Editing a nanobody against a Nitrospira carrier domain

A glycine just past the end of a helix was the most distinctive residue of this site, a spot with no side chain where the target's backbone lay open. The target was a carrier domain-containing protein from Nitrospira sp., and the sequence used may be one domain of it. All structures and outcomes here were predicted by models, and none was checked by experiment.

Target: MPSKDDLTRAILQIIGETLVAKDLTAQGLELDSPVDSSLGLDSLDWAAVVVRIELETGIDPFAEGTIGRLKTVSDLIDLYVKAAV

Starting nanobody: QVQLQESGGGLVQAGGSLRLSCAASEHTDSVNTMGWFRQAPGKEREFVAAINLRGGFKYYADSVKGRFTISRDNAKRTQYLQMSSLKPEDTAVYYCAASLRRRKPGREDYYDYWGQGTQVTVSS

Here is the predicted structure of the unmutated complex.
Amino acid sequence: MPSKDDLTRAILQIIGETLVAKDLTAQGLELDSPVDSSLGLDSLDWAAVVVRIELETGIDPFAEGTIGRLKTVSDLIDLYVKAAV
Amino acid sequence: QVQLQESGGGLVQAGGSLRLSCAASEHTDSVNTMGWFRQAPGKEREFVAAINLRGGFKYYADSVKGRFTISRDNAKRTQYLQMSSLKPEDTAVYYCAASLRRRKPGREDYYDYWGQGTQVTVSS
């Protein structure tokens, strides 16, 4: 099966790099981190994260489906894992 | 229309290595994912590996992870499957495939174009 662990690592790395690019710390980034402004990323930053995940992985979870609620980084990752598996 | 041609198959001893190649006849601009599948006699075709053509992200079946490496030379429109530490259970016809879809790179029914296959036989 395509690897959930590989997608998890890739998505966390993208979020972490986005934080560092804004002179913010990636320390404390966890799976339960909220997808909101708590880490210092605004809505445009999160949109850029989503675009970058698609560019790197080739997975578009929004193409054919109902999108569930995305409260945490884990929810975001699960969206891509479900579209990949 | 994309036409795919595999090459590089053959007979190899267990523990050995082979590199398979898959050349596309022309334009792969709309292709999102290139994949490899294999089918042993009497078994269903199964996923081996896939690569996203833009970002290069790689997907592997658990049975080959750590032993096989997929790669792509975009200038040559050619993808490669480097197979190492081969086992007799790797014996199969290997198929190259291309998908326009952005989902399910491990599912054969999501692949739009297929090569004719190349035989790999691993002897003990």
């Amino acid at each position: 099966m395509p690897s959930k662990d590989d997608l998890t690592r890739a998505i966390l790395q993208i979020i972490g790099e986005t934080l560092v690019a804004k002179d913010l710390t990636a320390q404390g980034l966890e799976l339960d981190s909220p997808v909101d402004s708590s880490l210092g990323l605004d809505s445009l930053d999160w949109a850029a994260v989503v675009v970058r995940i698609e560019l790197e992985t080739g997975i578009d979870p929004f193409a054919e489906g109902t999108i569930g609620r995305l409260k945490t980084v884990s929810d975001l990752i699960d969206l891509y894992v479900k579209a990949a598996v | 229309q994309v036409q795919l041609q595999e090459s590089g198959g053959g007979l190899v001893q267990a523990g050995g290595s082979l590199r398979l190649s898959c050349a596309a006849s022309e334009h792969t601009d709309s292709v999102n994912t290139m994949g490899w599948f294999r089918q042993a006699p009497g078994k269903e075709r199964e996923f081996v590996a896939a690569i996203n053509l833009r970002g290069g992200f790689k997907y592997y079946a658990d049975s080959v992870k750590g032993r096989f490496t997929i790669s792509r030379d975009n200038a040559k429109r050619t993808q490669y499957l480097q197979m190492s530490s081969l086992k007799p259970e790797d014996t199969a016809v290997y198929y190259c495939a291309a998908s326009l879809r952005r989902r399910k790179p491990g599912r054969e029914d999501y692949y739009d174009y297929w090569g004719q296959g190349t035989q790999v036989t691993v002897s003990s």

Numbering is sequential along each chain, with no antibody scheme, and every edit was made in the binder. The glycine was the target's G58, whose backbone hydrogen bonded to N32 of the binder's CDR1. CDR2 lay against the target's L55 to I59, with the binder's F57 reaching target D6, L7 and A10. CDR3 spanned the target's E54, D60 and C-terminal residues K82 to V85.

Step 1 combined N32Y in CDR1 with N52Y in CDR2 and ranked far lower than the start. The binder's N32 had hydrogen bonded to the backbone of target G58, and its N52 to that of target L55 and E56. The variant could not be placed reliably. Tyrosines may be too long for such close backbone contacts, though the edits were not separated.

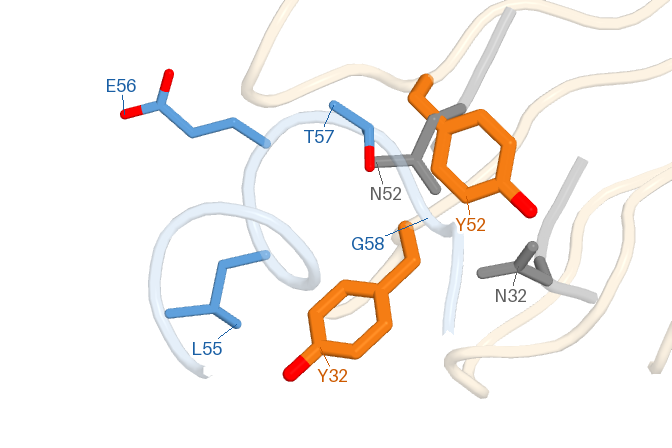
N32Y and N52Y near target L55 to G58, with old side chains gray, new ones orange and target residues blue. Here and below, any dashes link polar atoms that lie close in one sampled model; the text follows the consensus of the predictions, so the two can differ.

Step 2, R102K in CDR3, ranked higher and became the best design so far. Arginine had formed salt bridges with the target's E54 and D60. Lysine kept the bridge to E54, the backbone hydrogen bond with D60 and the packing on I59 and D60. A positive charge still suited this acidic patch, but the contacts did not explain why giving up a salt bridge helped.

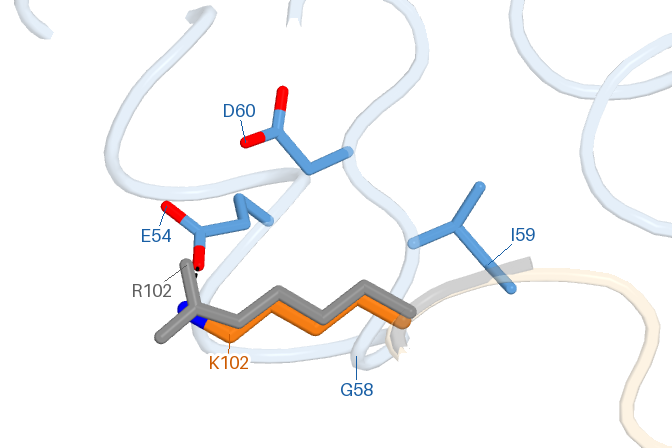
R102K beside target E54, I59 and D60.

Step 3 paired K58A with Y59F in CDR2, ranked higher, and both edits were carried forward. Binder position 58 had no lasting contact before or after. Without its hydroxyl, position 59 lost a hydrogen bond to the backbone of target T57; it also left target P2 but stayed on I59. The binder's F47 came off target M1. A nonpolar ring plausibly suits an isoleucine neighbour, but neither edit could be credited alone.

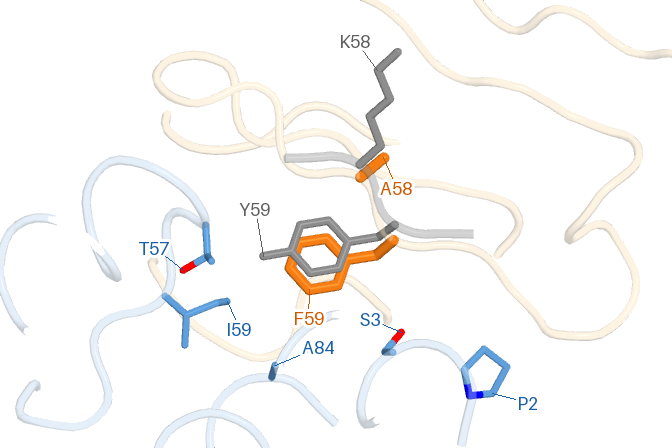
K58A and Y59F, with target P2, T57 and I59.

Step 4 made K104I and P105T in CDR3, and the ranking fell far below the best design so far. The binder's K104 had hydrogen bonded to the backbone of target K82, A83 and V85, while P105 rested on target I59 and A84. The nanobody shifted, putting I104 against target T57 and leaving T105 just grazing target M1. The hydrogen bonds from binder N32 to target G58 and binder N52 to target L55 went too, and new CDR2 packing evidently did not compensate.

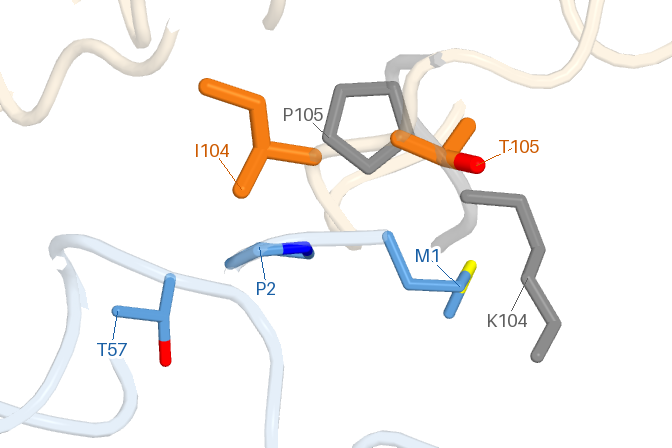
K104I and P105T near target M1, P2 and T57, with the old binder laid onto the new pose.

Step 5 tried K104V alone, which ranked far lower. Lysine's hold on the target's C-terminus gave way to no dependable binding arrangement. Valine, like isoleucine, branches next to the backbone, which may have hindered the loop shape needed to meet target A83.

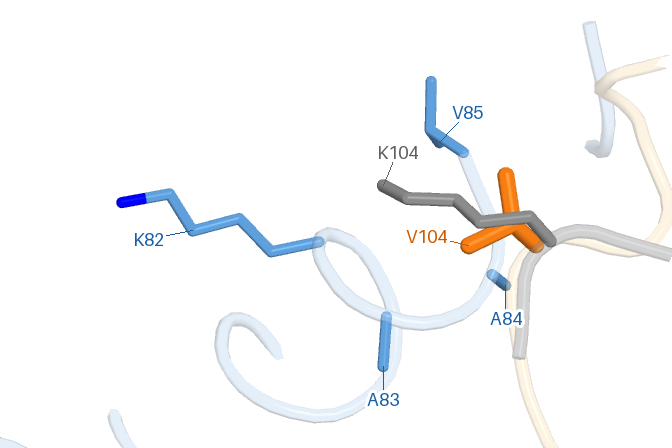
K104V beside target K82 to V85.

In step 6, K104L ranked lower. Leucine kept the backbone hydrogen bond with target A83 and packed on A83, A84 and V85, but could not make lysine's hydrogen bonds to K82 and V85. The binder's K102 also came off target I59. Added nonpolar contact here apparently did not repay the losses.

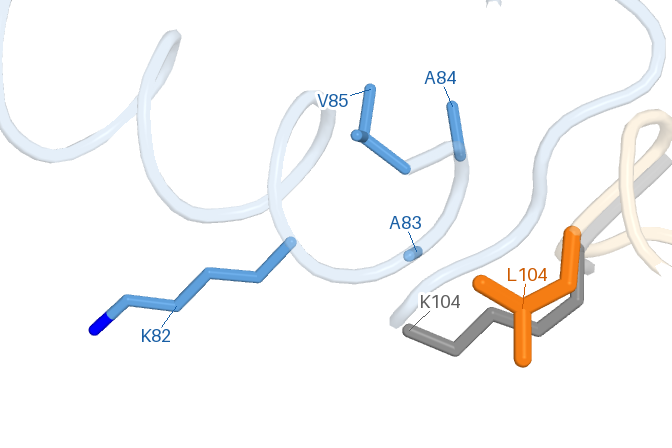
K104L beside target K82 to V85.

Step 7 joined G55K in CDR2 to K104F and ranked lower. The binder's F104 held only target A83. Binder position 55 exchanged its backbone hydrogen bond with target L55 for packing on E56, and binder N52 lost its hydrogen bonds to both. Gains elsewhere, a salt bridge from binder R54 to target E54 and packing of binder R107 on target V85, seemed insufficient to offset this.

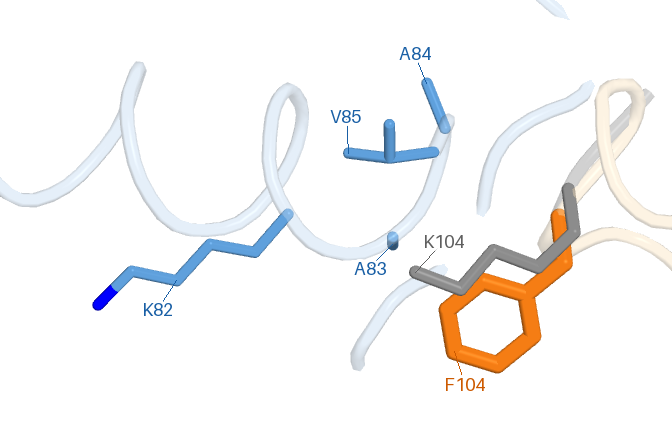
K104F beside target K82 to V85.

Step 8, R103S in CDR3, ranked about level with the best design so far and was not kept. Arginine had packed on target A83, whereas serine touched and hydrogen bonded to target E64. The binder's K102 again left target I59. One modest contact seemed to substitute for another.

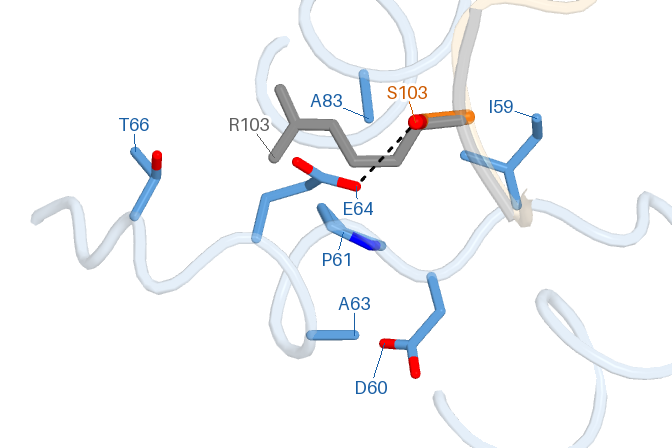
R103S among target D60, E64 and A83.

Step 9 brought N32S and P105A together and ranked far lower. No reliable complex emerged to replace the one in which binder N32 bonded to target G58 and binder P105 lay on target I59 and A84. Serine has less reach, and alanine lacks proline's surface and stiffness, so either edit could have been responsible.

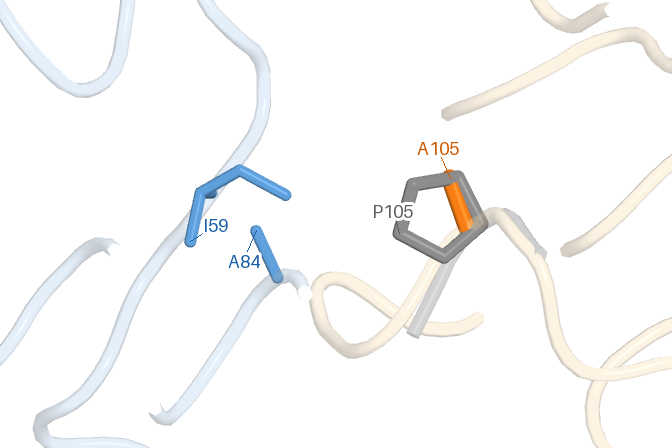
P105A near target I59 and A84, with the variant laid onto the earlier pose.

With N52S and L53W in CDR2, step 10 ranked higher and gave the next best design so far. Serine kept the hydrogen bond to the backbone of target E56 and the packing on T57, but gave up asparagine's contacts with L55 and G58. Binder position 53 made no persistent contact as either residue, and binder K102 left target I59. A small polar side chain appeared sufficient at 52, although the contacts did not account for the gain.

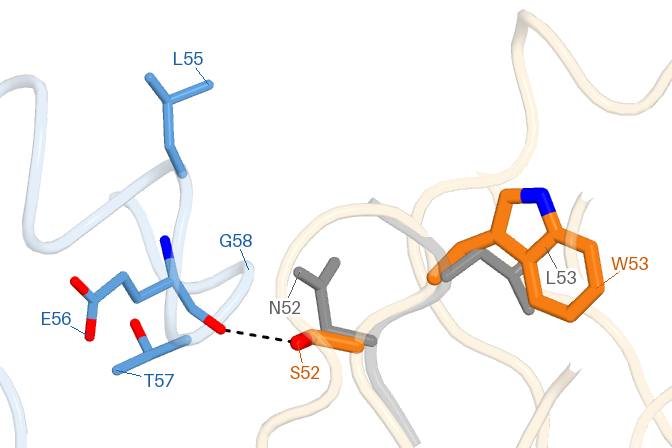
N52S and L53W near target L55 to G58.

Step 11 introduced F59I, K102L, R103Y and K104R, and the design ranked far lower. The new isoleucine still touched target I59, but CDR3 rearranged. Its L102 lost the salt bridge to target E54 and the backbone bond with D60. Its Y103 bonded to the backbone of target G58 and D60, while R104 left the hydrogen bonds at the C-terminus and took over the salt bridge to target E64, by then held by R103. Placing leucine against acidic residues was one plausible cost among several.

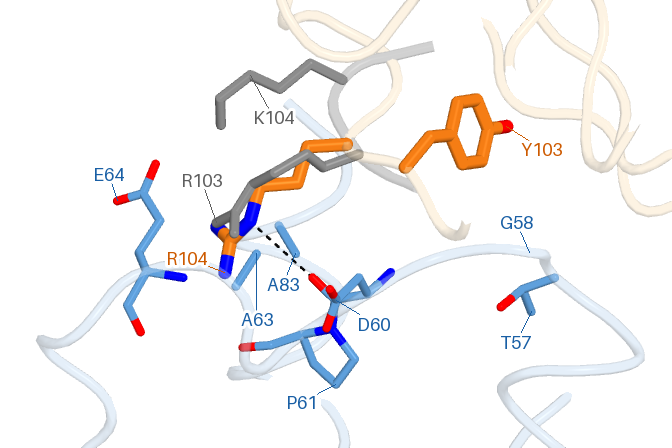
R103Y and K104R near target G58, D60, E64 and A83.

Step 12, S52G with G55K, also ranked far lower. Binder position 52 lost its hold on target E56 and T57. The lysine at 55 lay against target L55 and E56 without glycine's backbone hydrogen bond. That bond had vanished with G55K in step 7 too, suggesting that glycine lets this turn approach the helix end closely.

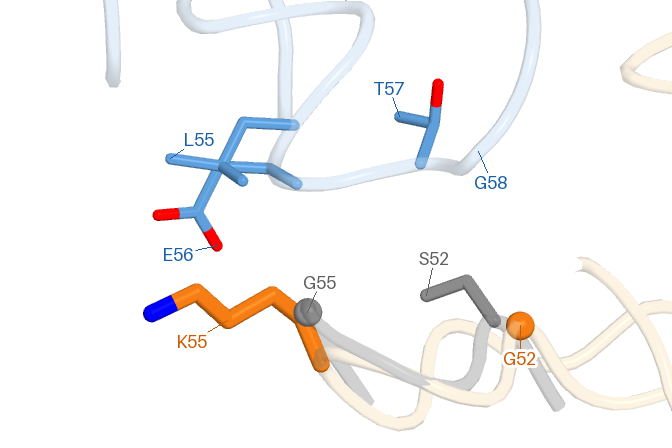
S52G and G55K near target L55, E56 and T57.

Step 13 combined V31I in CDR1 with K104G, G106V and Y110K in CDR3. It ranked higher, and all four were carried forward. Glycine at 104 kept only the backbone hydrogen bond with target A83, while the binder's V106 and R107 newly packed on target V85. Positions 31 and 110 had no stable contact either way. Lysine at 104 was thus dispensable in this setting, perhaps because a flexible glycine let its neighbours cover V85, but no edit was isolated.

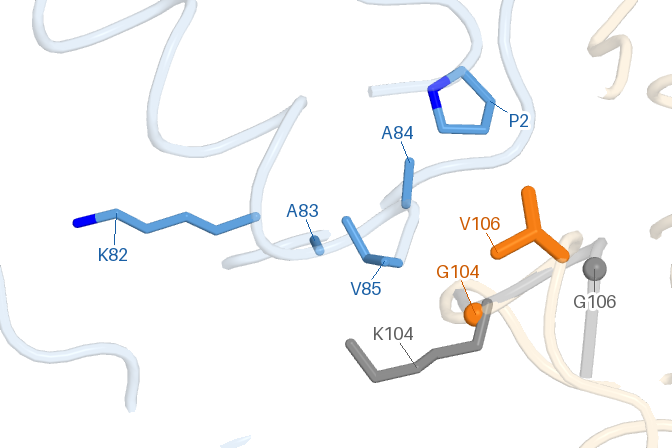
K104G and G106V near target A83, A84 and V85.

In step 14, F59R ranked far lower. The binder's phenylalanine had been packing on target S3 and I59, and with arginine there was no trustworthy placement. A charged group probably fitted poorly against this largely nonpolar patch.

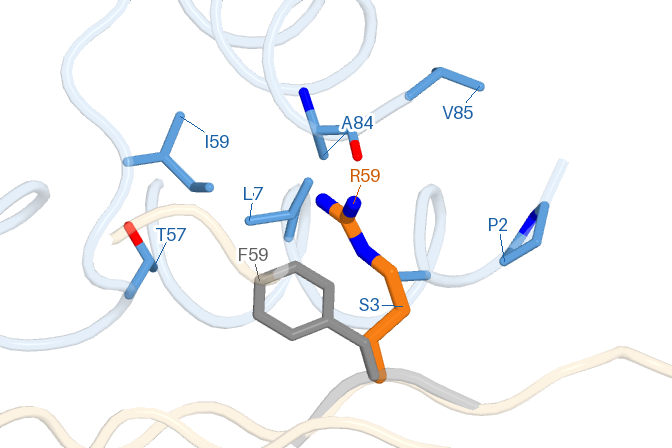
F59R near target S3, L7 and I59, with the variant laid onto the earlier pose.

Step 15 made K102W and V106M, which together ranked far lower. The binder's K102 had engaged target E54 and D60, and its V106 target V85; the variant's position was uncertain. As in step 11, removing the charge facing E54 was a likely cost, although the longer methionine may have contributed.

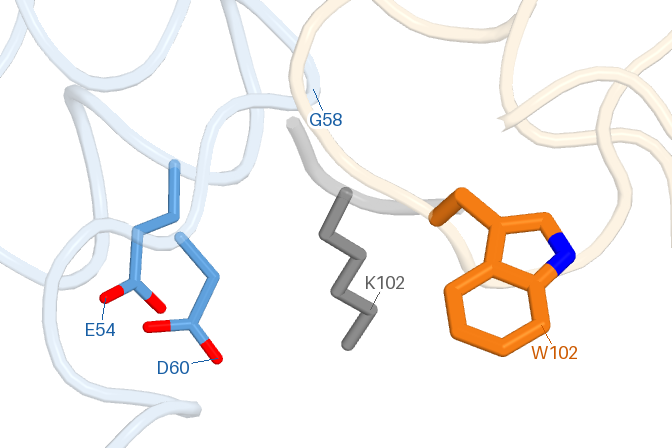
K102W beside target E54, G58 and D60.

Step 16 comprised F57H, F59S, G104L and P105T and ranked far lower, with no convincing complex. The edits made polar the residues covering much of the target's nonpolar surface: binder F57 on L7 and A10, F59 on I59, and P105 on I59 and A84. They also restored bulk at 104, beside target A83. Lost hydrophobic packing was a reasonable explanation, but could not be assigned to one edit.

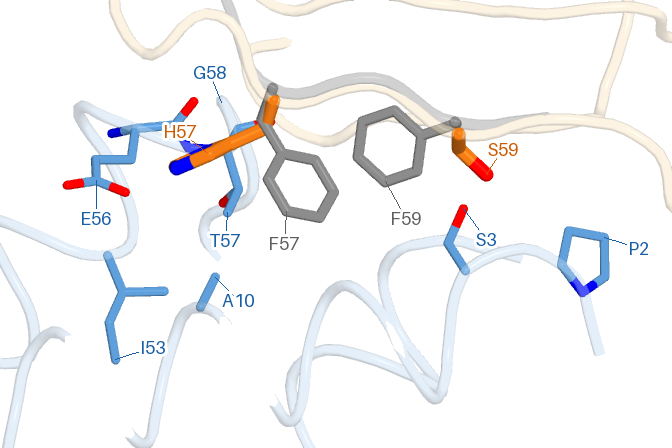
F57H and F59S near target S3, A10 and T57, with the variant laid onto the earlier pose.

Step 17, G55Y with G104P, ranked far lower and could not be positioned with confidence. These binder glycines had made backbone hydrogen bonds with target L55 and A83, respectively. Tyrosine may have crowded the CDR2 turn, and proline both restricts the backbone and has no amide hydrogen to donate.

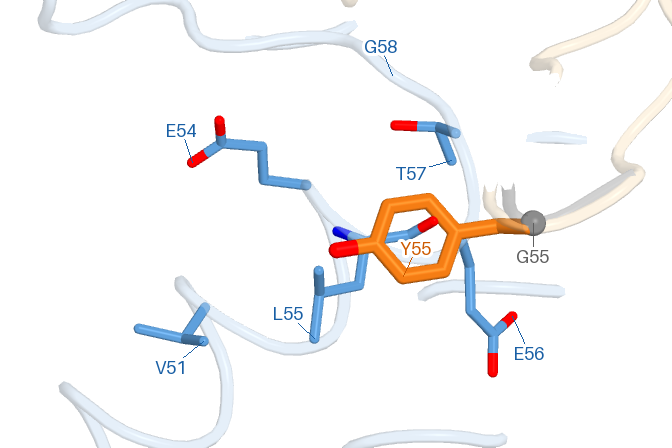
G55Y near target E54, L55 and E56, with the variant laid onto the earlier pose.

For step 18 the edits were S52K and F59Y, and the ranking dropped far lower. The binder's S52 had sat against target E56 and T57, and its F59 against S3 and I59; the variant found no clear fit. Tyrosine at 59 had been accommodated in the starting design, so suspicion fell more on the long lysine, without proof.

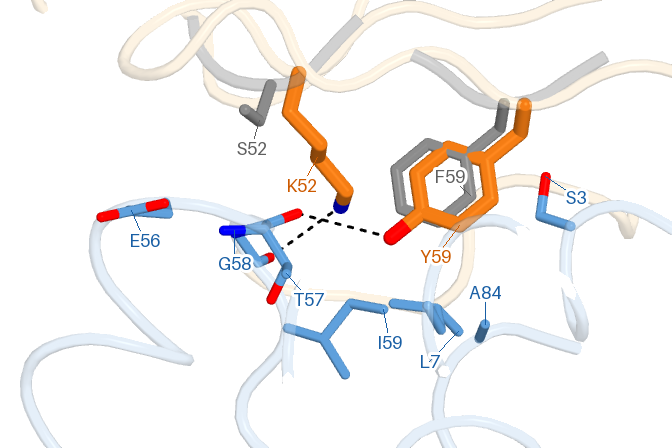
S52K and F59Y near target E56, T57 and I59.

Step 19, R103K, left the ranking essentially unchanged and was not adopted. Lysine reproduced arginine's salt bridge with target E64 and its packing on E64 and A83. Together with step 8, this suggested a tolerant position.

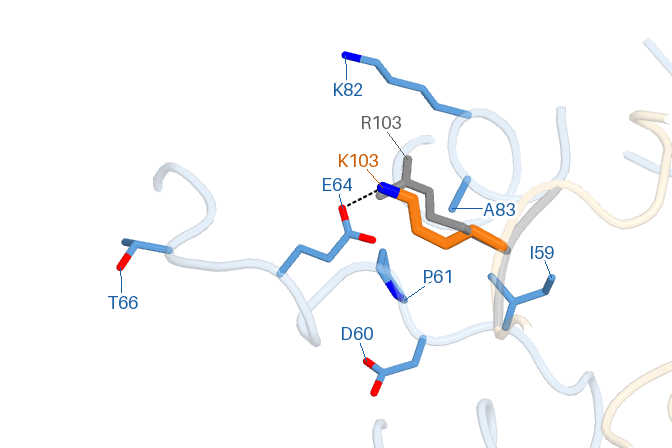
R103K beside target E64 and A83.

The best design overall came from step 13. It carried V31I, N52S, L53W, K58A, Y59F, R102K, K104G, G106V and Y110K, ranked far higher than the start, and had a confidently predicted interface.

Final nanobody: QVQLQESGGGLVQAGGSLRLSCAASEHTDSINTMGWFRQAPGKEREFVAAISWRGGFAFYADSVKGRFTISRDNAKRTQYLQMSSLKPEDTAVYYCAASLRKRGPVREDKYDYWGQGTQVTVSS

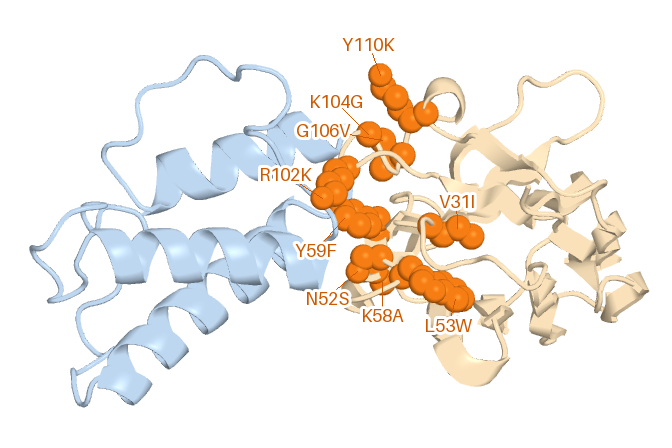
The final complex, with the target pale blue, the binder pale orange and side chains that differ from the start as orange spheres.

The predictions favored a binder that meets the exposed backbone of target L55 to G58 with compact residues: asparagine at 32, serine at 52 and glycine at 55. They favored nonpolar cover beside it, with binder F57 on target L7 and A10, F59 on target I59, and P105 on target I59 and A84. On the acidic side, lysine was preferred at binder 102, facing target E54, while 103 accepted arginine, lysine or serine near target E64, and binder K65 paired with target D6. At the target's C-terminus, the favored arrangement was a backbone hydrogen bond from binder G104 to A83, with binder V106 and R107 on V85.

The predictions argued most directly against arginine at binder 59 and valine or leucine in place of lysine at 104. Large side chains at 32, 52 or 55, other hydrophobic residues at 104, an uncharged 102 and replacement of F57 or P105 also appeared only in lower-ranking designs, though always alongside other edits, so those cautions are less certain.